Designing an antibody Fv against a PTS transporter subunit

The target is subunit IIA of a PTS lactose/cellobiose transporter from Actinomycetes: MSTTPSQAPNDEAMKIIINAGKGRTDTYAALSAVAEGDFRRAGELLESADKSVSEAHVVHTDRIQQEASGEPTAYSMLFTHAEDTLMTAYGELRLVRKMLPIFENYETRLRALEEREVAQP

The starting binder is an antibody Fv: VH: QVQLQQSGAEVKKPGESLKISCEASGYTFTDYWIGWVRQMPGKGLEWMGIIKPRTGSIRYSPPFQGQVTITADRSITTAYLEWSSLKASDTAMYYCARGPRYRILSPLYPWGQGTLVTVSS VL: DIQMTQSPDSLAVSLGERATINCESSQTLFDKLNKVNDLAWYQQKPGQPPKLLISWASKRFSGVPDRFSGSGSGTSFTLTISSLQAEDVAVYYCQQIYSSPNTFGQGTRLEIK

Co-folded model of the target and the binder:
Amino acid sequence: MSTTPSQAPNDEAMKIIINAGKGRTDTYAALSAVAEGDFRRAGELLESADKSVSEAHVVHTDRIQQEASGEPTAYSMLFTHAEDTLMTAYGELRLVRKMLPIFENYETRLRALEEREVAQP
Amino acid sequence: QVQLQQSGAEVKKPGESLKISCEASGYTFTDYWIGWVRQMPGKGLEWMGIIKPRTGSIRYSPPFQGQVTITADRSITTAYLEWSSLKASDTAMYYCARGPRYRILSPLYPWGQGTLVTVSS
Amino acid sequence: DIQMTQSPDSLAVSLGERATINCESSQTLFDKLNKVNDLAWYQQKPGQPPKLLISWASKRFSGVPDRFSGSGSGTSFTLTISSLQAEDVAVYYCQQIYSSPNTFGQGTRLEIK
């Protein structure tokens, strides 16, 4: 752990922004992989996105617990932006995970059609 | 009838650029992935990469990433494989082959006739 | 990347006899979503491009003679030619279509004994 207490609000905000951003990048890449029918890669990217968003969430949870304990916390527009970024990344990730079974159903149907095209009667 | 017609054999010197072509006919070009496979003299098949003409989505095998450029021109239903600076180790037979309609992970059929590229000092 | 290993590298078989070519992957090729094995077999005759023989481990491509069959699952797959014909002299390749890049085996050269 390499955090410095005197920089906590800006350091926390930057950690959230970076990790949430990585999560969003991987979430969008997972959708692209779904569009290509590459569901294994999509699953790997969503797993990576989960890790990144979870790291950002830990930092956010620590800040909330600090405020709930009555400790003084500095208000920051950067931290507010970081929270918005995290909530957006989290929402996008959960939405893509909910949509995945729909596309998996289409994948199995399309593969069955492709198998008929290569088969000989 | 689905056909992939490749450009003719090439004899080049190291350092020269080259762009070989694969012209598709008999199907809706933009609907299907089209890929490139290298076969070095006396060696097996190497999956180089694949492109979806409708979207421009491209995947390269890692050894080829940054070494060649795969493009497609929808107006003339043609895919391309391009080197900016050939090496003697690029001497090989190069095949194009059609992938599936939407999925990147499918068998390749049909194949072009091949383009022999010879790079010698 | 998934490594694909074929055996043997070269095989000589008498006309009319059975030829067996094996392909092993470094990880499973079973697609739990589609419940198929993501493996293809190709035939490359001298001076010709490869031709698709078998899709999804066991499905013969249109026009492929009945003597060609594919079997196996998981990490181990087999191409069988039940009665070798002269025109079957070729190099045979397996390919995994499970993940990108879709790697090929190194090839198995089949000859007449």
């Amino acid at each position: 752990m390499s955090t410095t207490p005197s920089q906590a609000p800006n350091d926390e905000a930057m950690k959230i922004i970076i990790n949430a951003g990585k999560g969003r990048t991987d979430t969008y890449a997972a959708l692209s992989a779904v569009a290509e029918g590459d569901f294994r890669r999509a699953g790997e990217l969503l797993e990576s996105a989960d890790k990144s968003v979870s790291e950002a969430h830990v930092v956010h949870t620590d800040r909330i617990q600090q405020e709930a304990s009555g400790e003084p916390t500095a208000y920051s527009m950067l931290f507010t932006h970081a929270e918005d970024t995290l909530m957006t990344a989290y929402g996008e990730l959960r939405l893509v995970r909910k949509m995945l079974p729909i596309f998996e159903n289409y994948e199995t149907r399309l593969r069955a059609l492709e198998e008929r095209e290569v088969a000989q009667p | 009838q689905v056909q992939l017609q490749q450009s003719g054999a090439e004899v080049k010197k190291p350092g020269e650029s080259l762009k070989i072509s694969c012209e598709a006919s008999g199907y809706t070009f933009t609907d299907y992935w089209i890929g490139w496979v290298r076969q070095m003299p006396g060696k097996g098949l190497e999956w180089m990469g694949i492109i979806k003409p409708r979207t421009g989505s491209i995947r390269y095998s890692p050894p080829f990433q940054g070494q060649v450029t795969i493009t497609a021109d929808r107006s003339i239903t043609t895919a391309y494989l391009e080197w900016s600076s050939l090496k003697a180790s690029d001497t090989a037979m190069y095949y194009c082959a059609r992938g599936p309609r939407y999925r990147i992970l499918s068998p390749l059929y049909p194949w072009g006739q091949g383009t022999l590229v010879t790079v010698s000092s | 990347d998934i490594q694909m290993t074929q055996s043997p590298d070269s095989l000589a078989v008498s006309l009319g006899e059975r030829a067996t070519i094996n392909c092993e992957s470094s990880q499973t090729l079973f697609d739990k979503l589609n419940k198929v094995n993501d493996l293809a077999w190709y035939q490359q005759k001298p001076g010709q491009p490869p031709k698709l023989l078998i899709s999804w481990a066991s499905k013969r491509f249109s026009g492929v003679p009945d003597r060609f069959s594919g079997s196996g699952s998981g990490t181990s797959f087999t191409l069988t030619i039940s009665s070798l014909q002269a025109e079957d002299v070729a190099v045979y390749y397996c390919q995994q279509i499970y993940s990108s890049p879709n790697t090929f085996g190194q090839g198995t050269r089949l000859e007449i004994k």

The site is mostly helical and comprises target residues Ala35 to Arg41 and a stretch from Glu104 to Pro121. It is rich in acids, including Glu36, Asp38, Glu107, Glu114 and Glu115, interspersed with arginines and with nonpolar residues such as Phe39, Leu110 and Val118.

Binder residues are marked VH or VL, and unmarked residues belong to the target. Numbering runs sequentially along each chain, without an antibody scheme. The baseline is the best design so far. Every structure and effect on binding here is a computed, presumably reasonable guess, and none is measured.

Q: Does VL F61Y affect how the Fv binds the target?

A: It doesn't appear to: predicted binding is about the same, and the starting design remains the baseline. VL Phe61, in CDR-L2, rests against Val118, and tyrosine does likewise. The ring they share probably supplies the contact, leaving little for the hydroxyl to add.

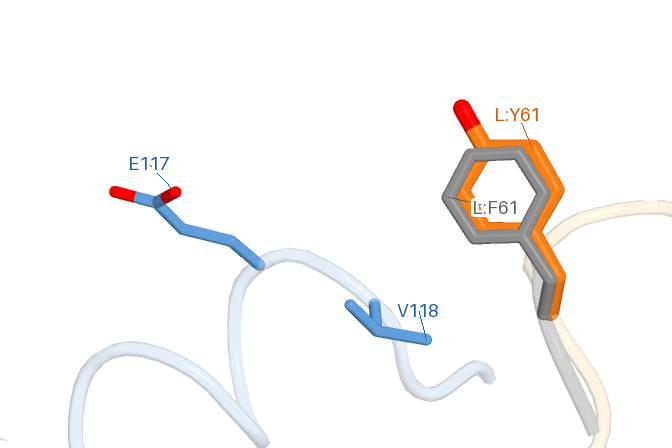
VL F61Y is shown near Glu117 and Val118, with the old side chain gray, the new one orange and target residues blue. These views use one predicted model apiece and draw its polar contacts as dashes; some don't hold up in repeat predictions, and the text doesn't count them.

Q: Suppose the baseline acquires VH P100R. Which way does binding move?

A: Upward, the prediction says, and the mutation is kept. VH Pro100, in CDR-H3, only grazes Glu114. Arginine lands near the like-charged Arg111, while VH Ile104 gains contact with Glu36. Meanwhile VH Tyr102 leaves Leu110, VL Asp31 loses its salt bridge to Arg111, and VL Asn34 loses its hydrogen bond to Glu107. These contacts do not readily explain the gain, though extra positive charge may suit so acidic a site.

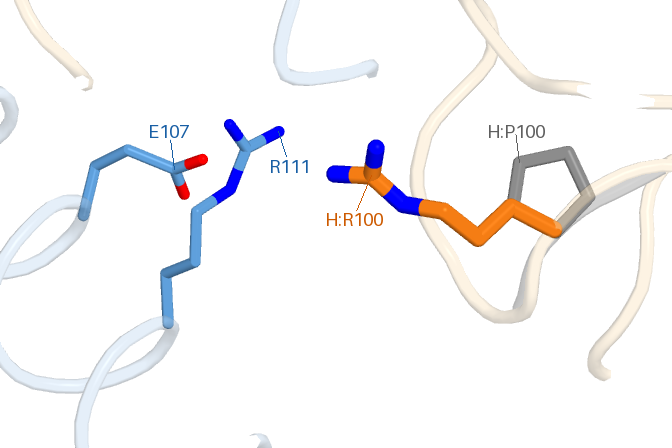
VH P100R is shown with Glu107 and Arg111, the old binder laid onto the new pose.

Q: How does binding shift, if at all, with VH L105I?

A: It shifts downward in the prediction, so leucine stays. Both side chains at this CDR-H3 position lie against Asp38, and the variant even adds contacts, from VH Arg100 to Glu114 and from VL Asn34 to Glu107. The contacts leave the loss unexplained. Isoleucine branches closer to the backbone, which might fit the loop less well.

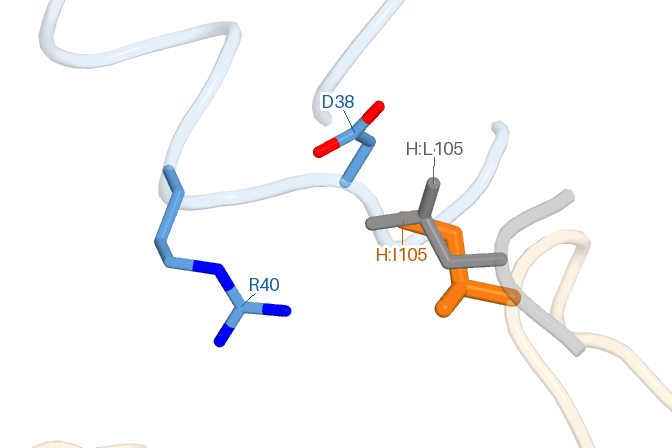
VH L105I is shown beside Asp38 and Arg40.

Q: Does VH R59F make a difference to binding?

A: It seems to: predicted binding weakens greatly, and the mutation is dropped. VH Arg59, in CDR-H2, forms salt bridges with Glu36 and Asp38, despite having Arg41 nearby. Phenylalanine touches Ala35 and Glu36 but cannot pair with a charge. The pose shifts, and Glu36 also loses its contact with VH Trp33 and its hydrogen bond from VH Ser57. The arginine probably helps hold the Fv in position on this acidic patch.

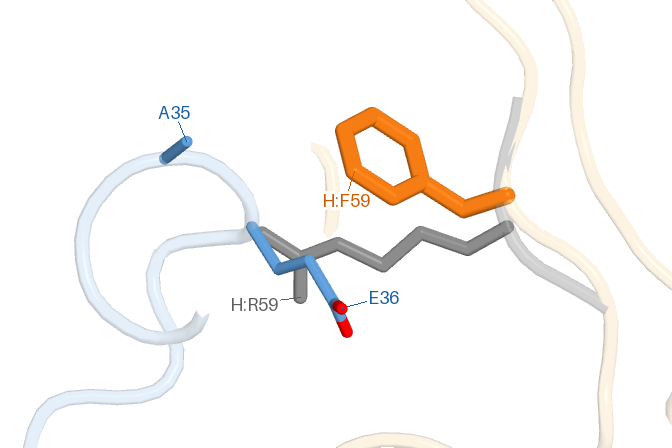
VH R59F is shown with Ala35 and Glu36, the old binder laid onto the new pose.

Q: If the baseline takes on VH L105K/VL L33K, where does binding go?

A: Sharply downward, by prediction, and neither mutation is kept. In the baseline, VH Leu105 meets Asp38, while VL Leu33 in CDR-L1 nestles among Phe39, Glu104, Glu107 and Thr108. The variant cannot be placed reliably on the target, so its contacts are unknown. Lysines may look attractive beside acids, yet they could spoil the packing that the leucines provide. This round cannot apportion the blame between them.

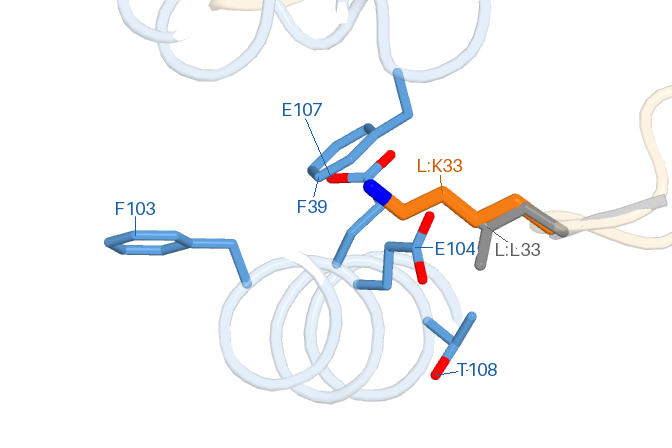
VL L33K is shown among Phe39, Phe103, Glu104, Glu107 and Thr108, the variant laid onto the earlier design's pose.

Q: What shift in binding, if any, comes with VH R103S?

A: An upward one is predicted, and this becomes the baseline. VH Arg103, in CDR-H3, makes salt bridges with Glu107 and Glu114. Serine instead hydrogen-bonds to the backbone of Glu36 and Gly37 and sits against Gly37. VH Arg100 now pairs with Glu114, VH Tyr102 returns to Leu110, and VL Asp31 regains Arg111, although the links from VH Ser57 to Glu36 and VH Arg59 to Asp38 disappear. Plausibly, the small residue fits close to the target backbone and frees the acids for VH Arg100.

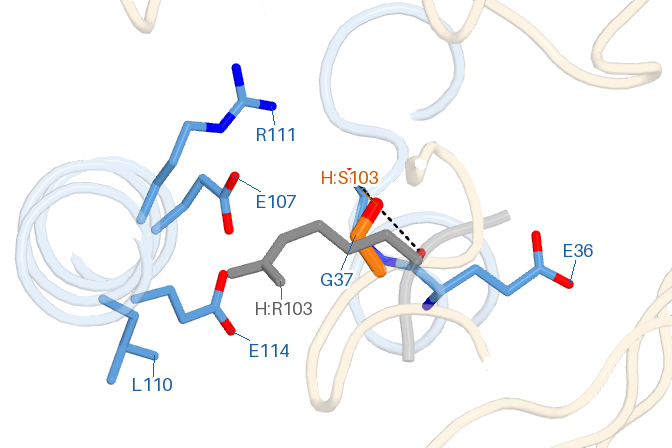
VH R103S is shown with Glu36, Gly37, Glu107, Leu110, Arg111 and Glu114.

Q: Is binding affected by VL L33F?

A: Apparently so: modelled binding weakens, and leucine is retained. Where VL Leu33 touches Phe39, Glu104, Glu107 and Thr108, phenylalanine keeps only Glu104. A new salt bridge from VL Asp31 to Arg40 and a hydrogen bond from VL Asn34 to Thr108 do not make up the difference. Both side chains are hydrophobic, so the larger, flat ring is probably a poorer match in shape.

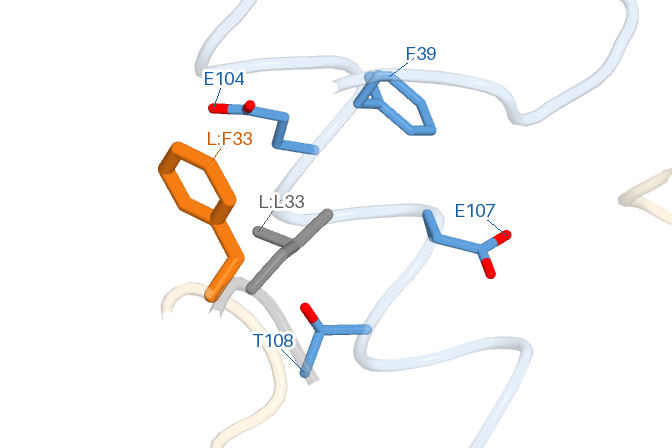
VL L33F is shown with Phe39, Glu104, Glu107 and Thr108.

Q: Imagine adding VL Y98W to the baseline. In which direction does binding move?

A: Probably nowhere; the prediction stays flat and the baseline stands. VL Tyr98, in CDR-L3, leans on Arg40. Tryptophan preserves that contact and adds a backbone hydrogen bond with the same residue. Either ring seems an adequate partner for the arginine.

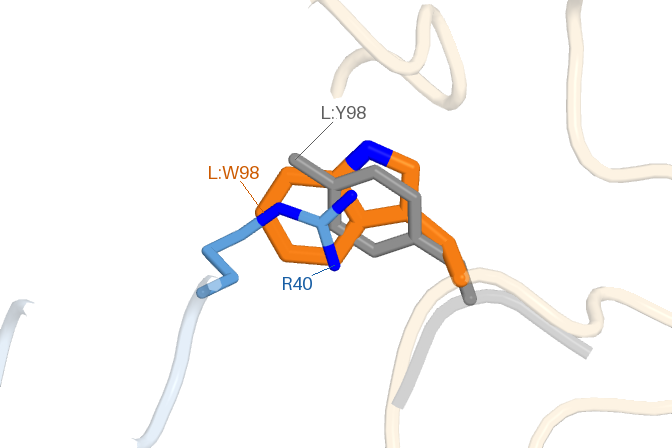
VL Y98W is shown next to Arg40.

Q: Can you say how binding shifts, if it does, with VL S62W?

A: It is not predicted to shift, so serine remains. VL Ser62, in CDR-L2, hardly reaches Val118 and Gln120. With tryptophan, the backbone hydrogen-bonds to that of Val118, and the residue lies along Ala119, Gln120 and Pro121. This end of the target chain may be mobile, which could limit the value of covering it.

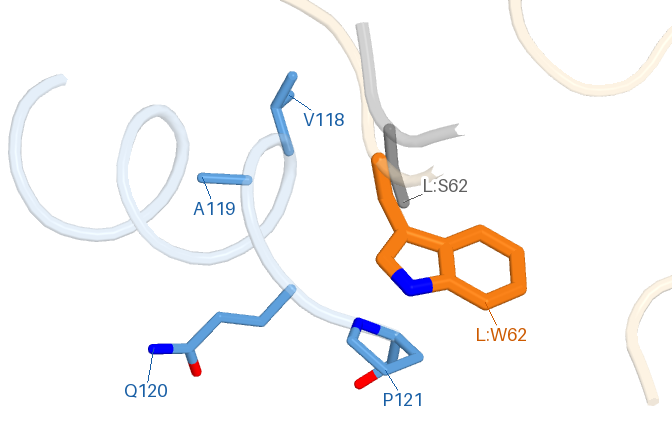
VL S62W is shown with Val118, Ala119, Gln120 and Pro121.

Q: Does VH Y102P alter binding?

A: It doesn't seem to: computed binding is level, and the baseline is unchanged. VH Tyr102, in CDR-H3, sits against Leu110, whereas proline merely brushes Glu114. VH Arg100 loses its salt bridges to Glu107 and Glu114, but VH Arg101 picks up Glu107 and takes its place near Arg111, and VH Ser57 regains Glu36. The rearrangement may offset the losses.

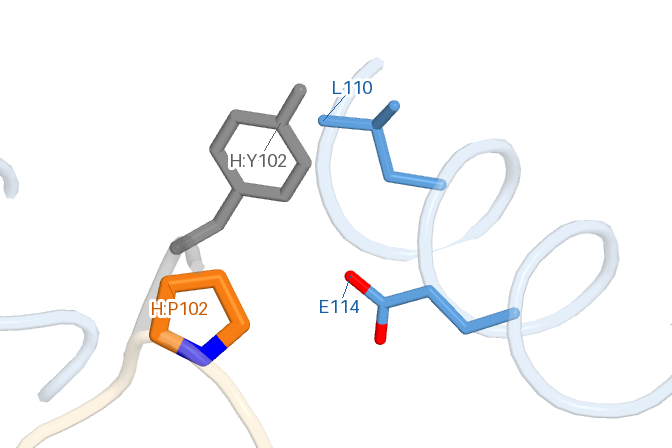
VH Y102P is shown near Leu110 and Glu114.

Q: Were the baseline to acquire VL K59T/S62W, which way would binding go?

A: Upward, according to the prediction, and both CDR-L2 mutations are carried forward. VL Lys59 scarcely meets Glu115 in the baseline, while the shorter threonine touches it and forms a hydrogen bond. VL Trp62 again makes the backbone hydrogen bond with Val118 and covers Gln120 and Pro121. Elsewhere, VL Asp31 switches from Arg111 to Arg40, VL Asp38 loses Arg111, VL Val36 settles against Arg111, and VL Asn34 bonds to Glu107. Since VL S62W alone is neutral, the threonine probably matters, but whether it needs the tryptophan is untested.

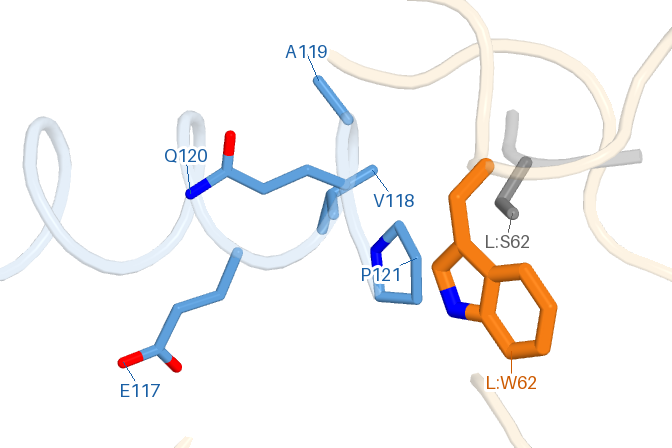
VL S62W is shown with Glu117, Val118, Ala119, Gln120 and Pro121.

Q: How, if at all, does binding respond to VH Y109S?

A: It holds steady in the prediction, and the mutation is not adopted. VH Tyr109, in CDR-H3, contacts Val118, while serine has no lasting contact with the target. The ring appears dispensable, perhaps because VL Phe61 and VL Trp62 also engage Val118.

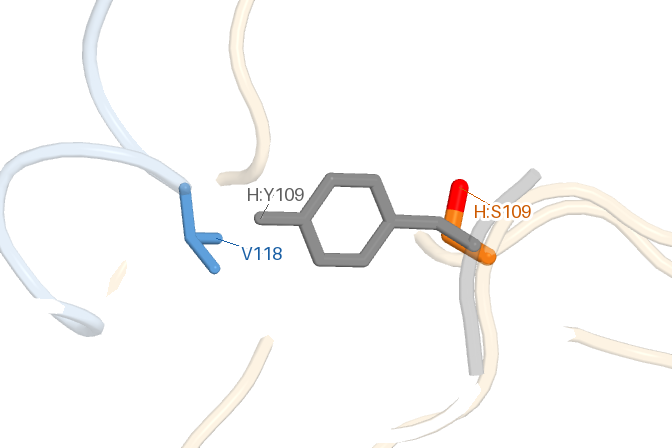
VH Y109S is shown near Val118.

Q: Does VH T55I/VL Y98W have any effect on binding?

A: None is apparent in the prediction, and the baseline stays. Neither threonine nor isoleucine at VH position 55, in CDR-H2, keeps in touch with the target. At VL position 98, both rings lie against Arg40, with a backbone hydrogen bond in each case. VH Arg101 gains a salt bridge to Glu117, to no evident benefit.

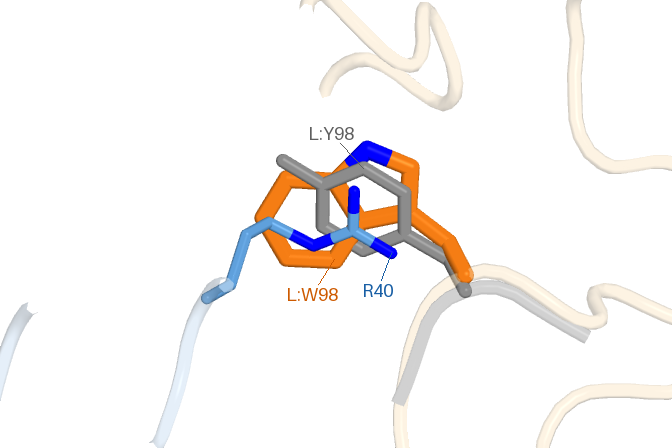
VL Y98W is shown beside Arg40.

Q: Suppose VH R101A enters the baseline. Where does binding head?

A: Most likely nowhere; predicted binding is flat, and arginine is left in place. VH Arg101, in CDR-H3, has a backbone hydrogen bond with Glu114, a residue that alanine only skims. The long, charged side chain seems to contribute little here.

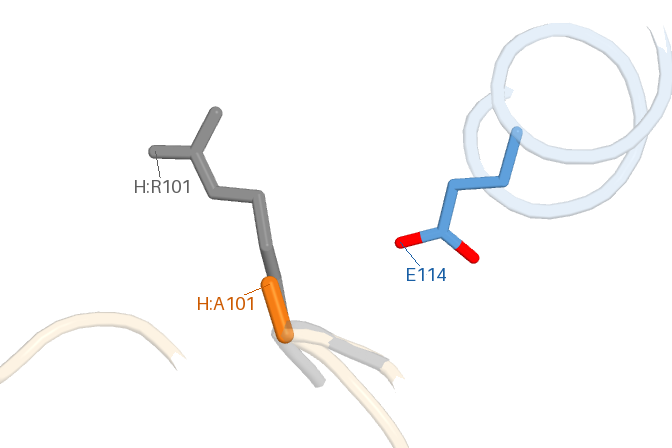
VH R101A is shown near Glu114.

The best design overall carries VH P100R/R103S and VL K59T/S62W. It has a confidently modelled interface and is predicted to bind far better than the starting Fv.

Its sequence is: VH: QVQLQQSGAEVKKPGESLKISCEASGYTFTDYWIGWVRQMPGKGLEWMGIIKPRTGSIRYSPPFQGQVTITADRSITTAYLEWSSLKASDTAMYYCARGRRYSILSPLYPWGQGTLVTVSS VL: DIQMTQSPDSLAVSLGERATINCESSQTLFDKLNKVNDLAWYQQKPGQPPKLLISWASTRFWGVPDRFSGSGSGTSFTLTISSLQAEDVAVYYCQQIYSSPNTFGQGTRLEIK

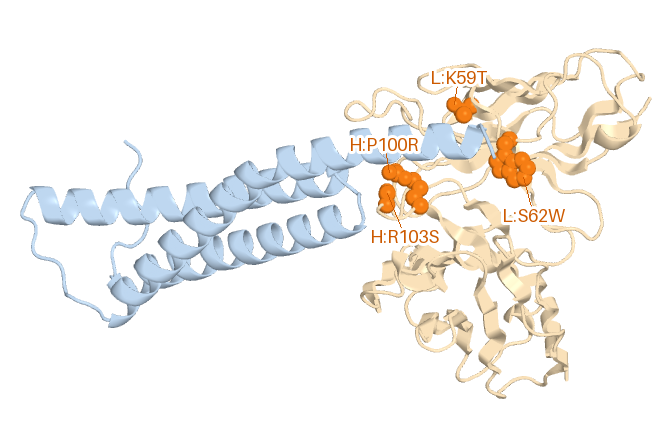
The whole final complex is shown with the target pale blue, the binder pale orange and the side chains that differ from the start as orange spheres.

What, then, does this target want from a binder? The predictions favor arginines placed at its acidic patches: VH Arg59 at Glu36, and VH Arg100 at Glu107 and Glu114. Alongside VH Arg100, they favor a small polar residue at VH 103, where CDR-H3 hydrogen-bonds to the backbone of Glu36 and Gly37. They prefer leucine at VL 33, by Phe39, and at VH 105, by Asp38. In CDR-L2, they favor VL Thr59 at Glu115 together with VL Trp62 along the target's tail.

The substitutions tried at VH 55, 101, 102 and 109 and at VL 61 and 98 make little predicted difference. The predictions argue against trading VH Arg59 for phenylalanine, reshaping either leucine, or turning both into lysines just because acids lie nearby.